# Editing a minibinder against ribosomal protein bS6

The target was bS6, a protein of the small subunit of the bacterial ribosome. Its site comprised a face of its β-sheet and the adjoining loops.

Target sequence: MATTKYEVTYIIKPDIDEDNKKALVENYDKVIADNGGTMVESKDWGKRRFAYEIDKYREGTYHIMTFTADNADAVNEFSRLSKIDNAILRSMTVKLDK

Starting binder, 88 residues: GRAAELEKIREALRGLAPYLDGNAEALGDADRPVFRFPEGIDVRVDVARRTLRVRPRRDARDDPDVARLSVEFERLLAAELGYRIERQ

Predicted complex (target, then binder):
Amino acid sequence: MATTKYEVTYIIKPDIDEDNKKALVENYDKVIADNGGTMVESKDWGKRRFAYEIDKYREGTYHIMTFTADNADAVNEFSRLSKIDNAILRSMTVKLDK
Amino acid sequence: GRAAELEKIREALRGLAPYLDGNAEALGDADRPVFRFPEGIDVRVDVARRTLRVRPRRDARDDPDVARLSVEFERLLAAELGYRIERQ
């Protein structure tokens, strides 16, 4: 059985208000679950400074989702949605070998 | 142990997220993992020696943006982990 573990790091613009941030995080947790992912951990990793400016921002709020899935559907849907989400600066997925 | 060191390496990789927007793949074995990024960059780690090297892949090595990011990633990761940069 080929269940794969994924770690997604996504960076939220630092000027988002707290209520909108909470709703955003809950939405992406749901995107994973709705698309075949089993969430292992979803955590705020905090606001962190960048080495250099990205899209006129020098910092952002990092969120980490760790989940398992049998295919890439959850990762692909997350990637599609996050790329058009004005509140997301960047994201990075690492496909883990267990 | 090795598993804890691998976790530390993965946490340090999160520091690259602002400069990337794609899906990396973990390759290699636990002693010499490779993290392959779709931007054309490989992060190669030697856990026993506590060294790392960040290199453009062959098909991306002539892209000056990829070359610049490779240098920056190497410096950031080495500093975060306390690792040495491999000369080769």

All structures were computed, and every effect on binding was judged from a predicted interface rather than measured. Each variant was made from the current lead, the best design up to that point, and compared with it. Edited residues belong to the binder, and the residues they touch belong to the target.

## 1. R68Q and L69K

In the second helix, Arg68 had no steady target contact and Leu69 grazed Tyr52. Introduced into the binder, R68Q and L69K compromised the predicted affinity. Neither new residue engaged the target, although the binder's Tyr19 and Glu72 gained contacts with the target's Tyr52. These changes did not explain the decline.

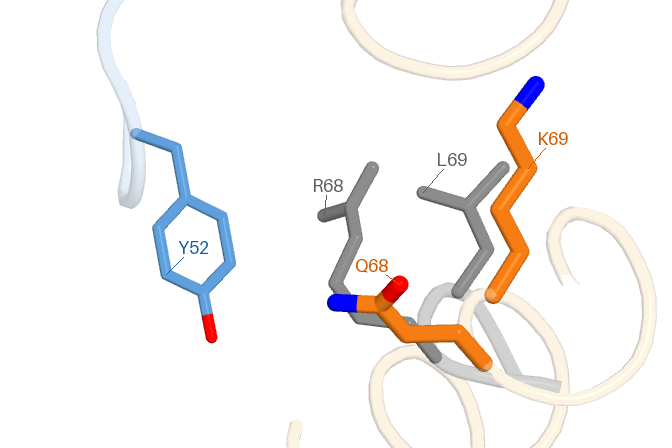
R68Q and L69K near the target's Tyr52, with old side chains gray, new ones orange and target residues blue. Only one of the repeated predictions is pictured each time, with dashes for its possible hydrogen bonds; a bond that most other predictions lack is treated as absent in the text.

## 2. R14N

Arg14, in the first helix, formed a salt bridge with the target's Glu7 and packed against Trp45 and Ile64, close to the like-charged Lys43. Grafting R14N onto the current lead greatly loosened its predicted grip, and no reliable pose emerged. Short, neutral asparagine probably could replace neither arginine's charge nor its reach.

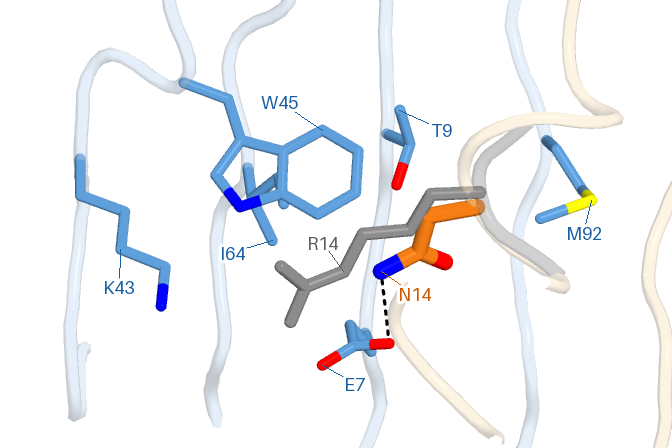
R14N with the target's Glu7, Lys43, Trp45 and Ile64.

## 3. A17Y

Ala17, in the first helix, rested against Met92. A17Y yielded a binder predicted to grip more firmly, and it became the current lead. Tyrosine reached both Thr9 and Met92, plausibly covering more of the sheet. The binder's Arg14 and Tyr19 gained hydrogen bonds involving backbone atoms, with the target's Tyr62 and Tyr52 respectively, while its Asn23 lost one to Thr93.

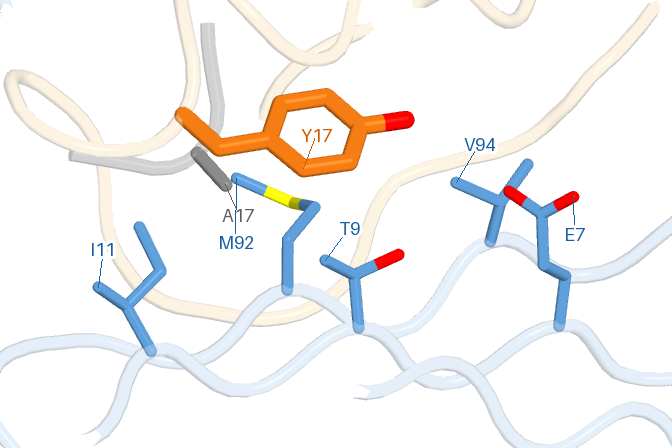
A17Y with the target's Thr9, Ile11 and Met92.

## 4. R14N

In this lead, Arg14 contacted Glu7, Trp45, Ile64 and Tyr62. Binding was evaluated again for R14N, which severely hurt it in the prediction, leaving no dependable pose. Tyrosine at position 17 apparently could not compensate for the missing arginine.

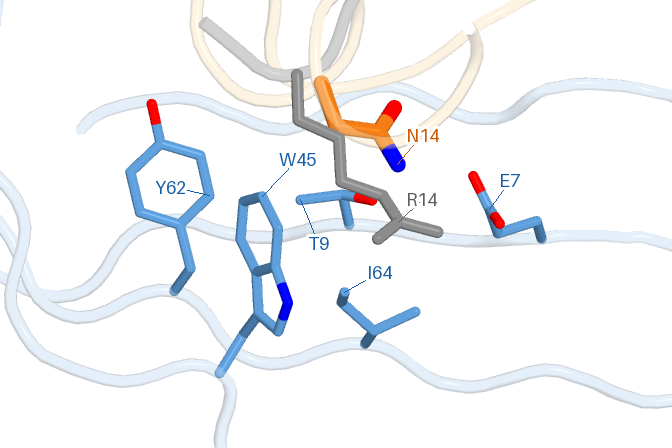
R14N laid onto the earlier pose, with the target's Glu7, Trp45, Tyr62 and Ile64.

## 5. Y17A and A26L

Tyr17 packed against Thr9 and Met92. Ala26, in the first strand, made a backbone hydrogen bond with Lys95 and touched Leu96. Together, Y17A and A26L lowered the computed affinity. Leu26 kept both contacts, but Ala17 touched only Met92, and the bond from the binder's Arg14 to Tyr62 disappeared. Reduced packing may have mattered in this setting, though neither edit was isolated.

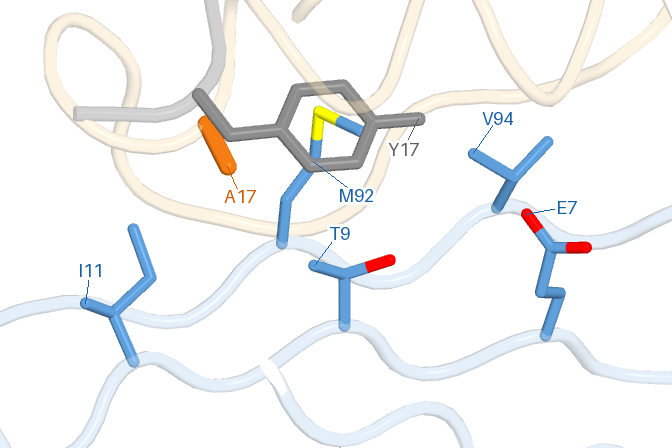
Y17A with the target's Thr9, Ile11 and Met92.

## 6. A24V

Ala24, in the first strand, paired its backbone with Thr93 and Lys95. Grafting on A24V loosened the modelled grip sharply. The pose shifted: Val24 packed against Met92 and kept only the Thr93 bond, while the binder's Ala26 left Lys95 and Leu96. The branched side chain probably did not fit the original strand arrangement.

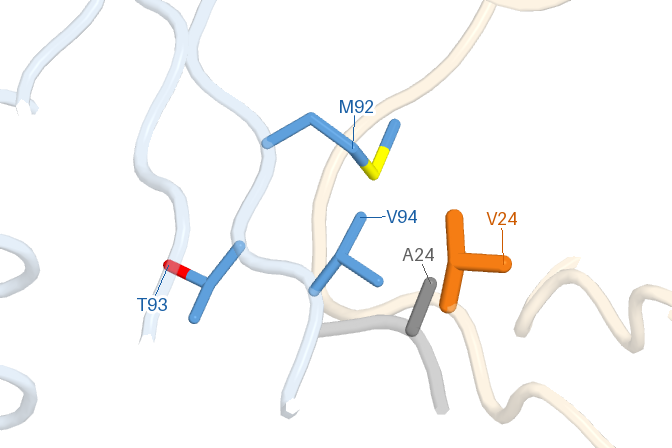
A24V with the target's Met92, Thr93 and Val94.

## 7. P18N

Pro18, in the first helix, nestled against Ile11, Phe50 and Ile54 and made a backbone hydrogen bond with Arg90. P18N yielded a binder expected to grip far less firmly, with no settled pose. A polar amide probably suited this hydrophobic patch less well than proline's rigid, nonpolar ring.

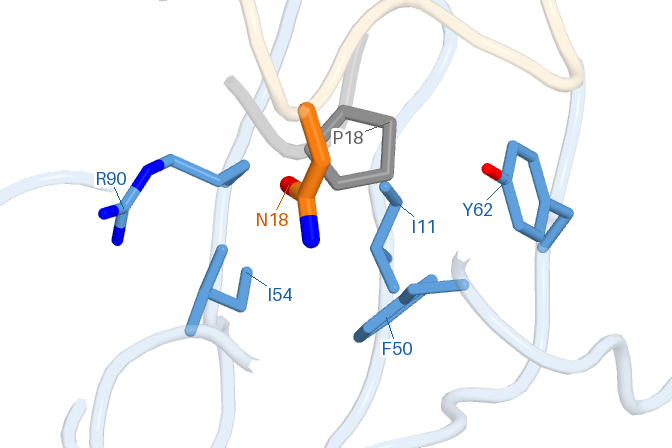
P18N laid onto the earlier pose, with the target's Ile11, Phe50, Ile54 and Arg90.

## 8. Y17P, Y19E and L76F

Tyr17 touched Thr9 and Met92. Tyr19 packed against Tyr52 and Ile54 and hydrogen-bonded to the backbone of Ala51 and Tyr52, while Leu76, in the second helix, touched Ala51. The three edits badly hurt predicted binding, and no pose was trustworthy. Proline may have distorted the helix, or glutamate may have placed charge against a nonpolar surface; their effects were not separated from that of L76F.

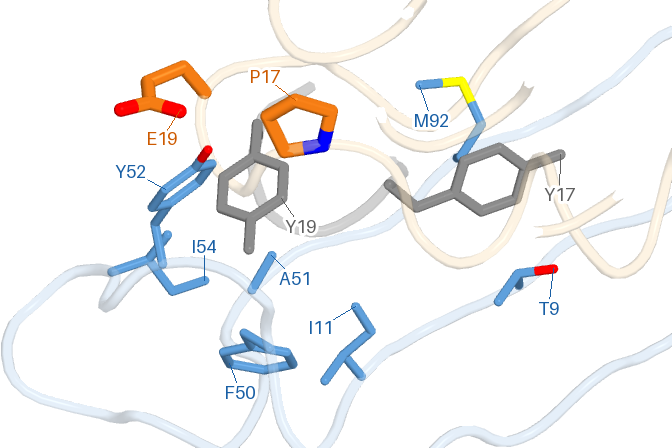
Y17P and Y19E laid onto the earlier pose, with the target's Thr9, Ala51, Tyr52, Ile54 and Met92.

## 9. G22L

Gly22, in the loop before the first strand, made backbone hydrogen bonds with Ser91 and Thr93. Introduced into the binder, G22L greatly compromised the predicted affinity and left the pose uncertain. This turn probably needed glycine's small size or backbone freedom.

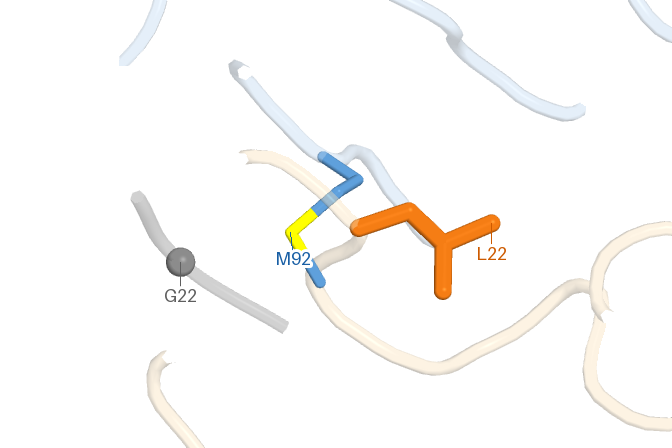
G22L laid onto the earlier pose, with the target's Met92.

## 10. L20Y and A26L

Leu20, in the same loop, packed against Met92, and Ala26 contacted Lys95 and Leu96. Grafting on L20Y and A26L improved the predicted grip, and this variant became the current lead. Tyr20 only brushed Arg90, Ser91 and Met92, and Leu26 only brushed Lys95. Elsewhere, the binder's Ala24, Phe35 and Phe73 gained packing against the target's Met92, Val94 and Tyr52 respectively, while Ala24 lost its bond to Lys95. The benefit may have come from this redistribution, with neither edit individually established as the cause.

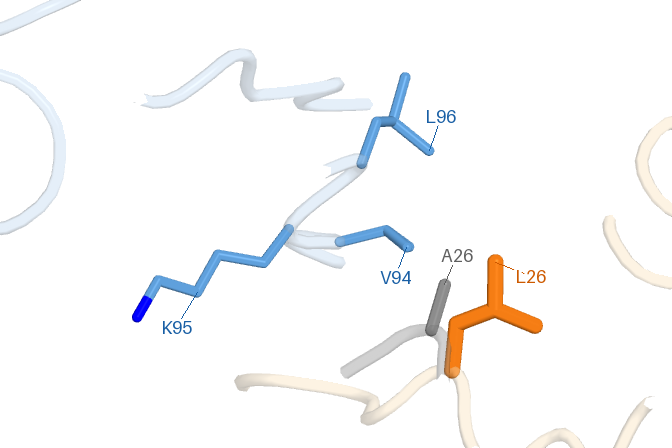
A26L with the target's Val94, Lys95 and Leu96.

## 11. E11G and R14Q

Glu11, in the first helix, lay against Trp45, and Arg14 still contacted Glu7, Trp45, Tyr62 and Ile64. E11G with R14Q yielded a much weaker predicted grip and no credible pose. Glutamine could not form the salt bridge, a likely cost, although glycine may also have destabilized the helix.

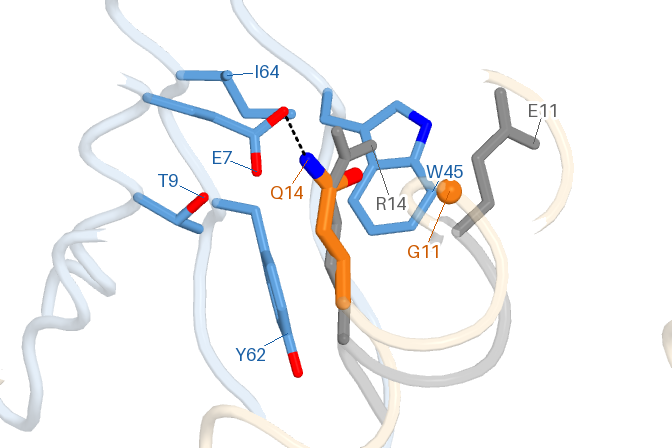
E11G and R14Q with the target's Glu7, Trp45, Tyr62 and Ile64.

## 12. E11N and G15A

Glu11 packed against Trp45, and Gly15, a helical turn away, skimmed Tyr62. Binding was evaluated for E11N with G15A, which hurt it greatly in the model. With no reliable pose, the cause remained unclear: asparagine may have packed poorly, or the added methyl group may have crowded Tyr62.

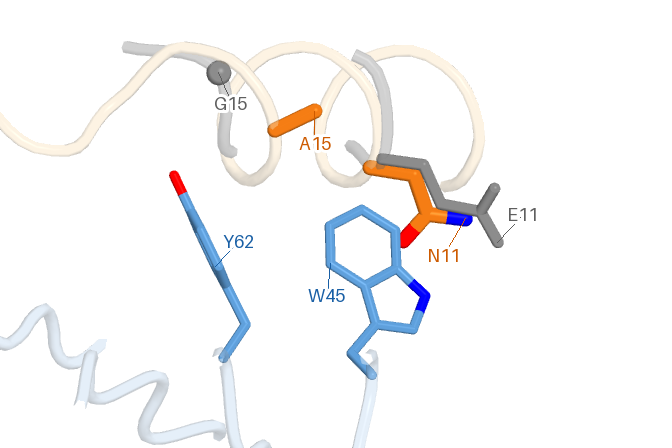
E11N and G15A with the target's Trp45 and Tyr62.

## 13. E11P, L13F and L76I

Glu11 touched Trp45, Leu13 in the first helix had no steady target contact, and Leu76 grazed Ala51. Introduced together, these edits severely compromised the computed affinity. No convincing pose remained to show which was responsible.

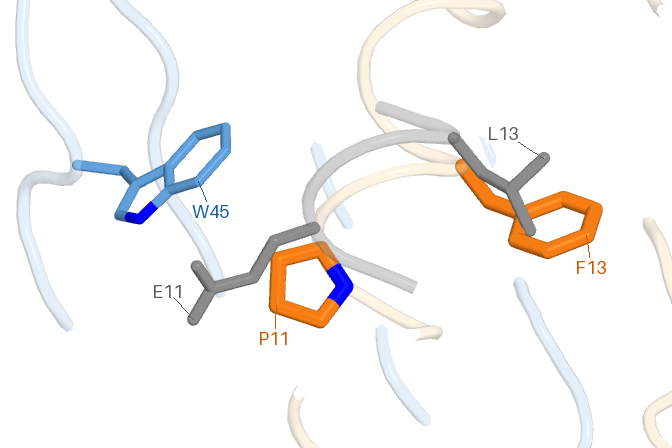
E11P and L13F with the target's Trp45.

## 14. R14H, F35H and F73I

Arg14 held its salt bridge with Glu7, Phe35 in the second strand packed against Val94, and Phe73 in the second helix packed against Tyr52. Grafting on all three edits greatly loosened the predicted grip, and the pose was unresolved. This fitted the earlier losses on replacing Arg14, though removing two phenylalanines may have contributed.

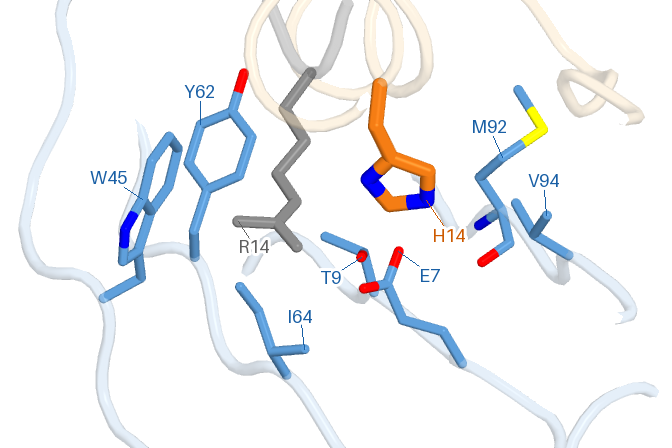
R14H laid onto the earlier pose, with the target's Glu7, Trp45, Tyr62 and Ile64.

## 15. L13F

Leu13 made no lasting contact with the target. L13F alone yielded a binder predicted to grip less firmly. Phe13 made no lasting contact either, so the interface offered no explanation; the ring may have disturbed the binder's own packing.

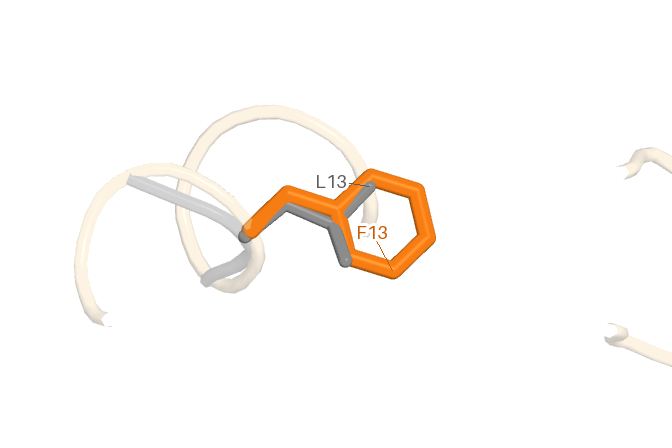
L13F, with no target residue close enough to be drawn.

## 16. E11P, Y17A and L76I

Glu11 touched Trp45, Tyr17 packed against Thr9 and Met92, and Leu76 grazed Ala51. Binding was evaluated for the three edits, which helped it in the prediction, making this variant the current lead. Pro11 kept the Trp45 contact, Ala17 touched Thr9, and Ile76 had no steady partner. The binder's Arg10 gained a salt bridge with the target's Glu7, despite approaching Lys5, and its Leu13 reached Met92. These gains may have outweighed lost hydrogen bonds with the target's Tyr52, Tyr62 and Ser91. Each edit had also appeared in a weaker variant, suggesting that the combination mattered.

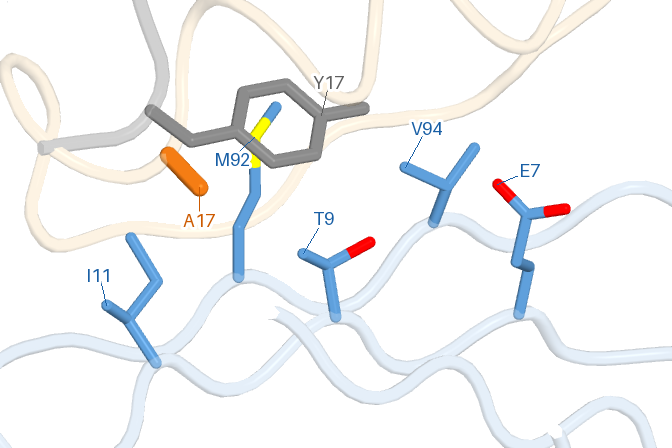
Y17A with the target's Thr9, Ile11 and Met92.

## What the target wants from a binder

Variant 16 was the best overall, with a confidently modelled interface and far better predicted binding than the start. It carried E11P, L20Y, A26L and L76I, with position 17 back to alanine.

Final sequence: GRAAELEKIRPALRGLAPYYDGNAELLGDADRPVFRFPEGIDVRVDVARRTLRVRPRRDARDDPDVARLSVEFERILAAELGYRIERQ

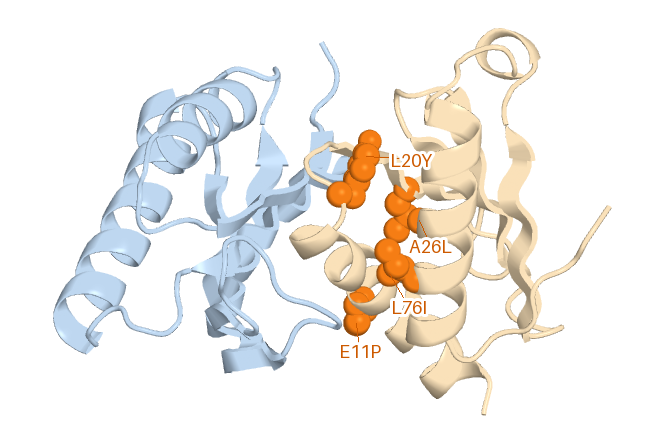
The final complex, with the target pale blue, the binder pale orange and side chains that differ from the start as orange spheres.

The predictions favored a long, positive side chain at binder position 14, reaching the target's Glu7 and lying against Trp45 and Ile64. They favored nonpolar Pro18 against Ile11 and Phe50, with aromatic Tyr19 beside it on the target's Ala51–Ile54 loop. Glycine at 22 and alanine at 24 suited the turn and the strand that paired with Thr93 and Lys95. In the best design, the binder's Leu13, Leu16 and Tyr20 covered the target's Met92, while the preferred residues at positions 11, 17 and 26 appeared to depend on accompanying edits.

The predictions disfavored replacing Arg14 with shorter, neutral residues, putting a polar side chain at 18, adding bulk at 22 or 24, and placing phenylalanine at 13.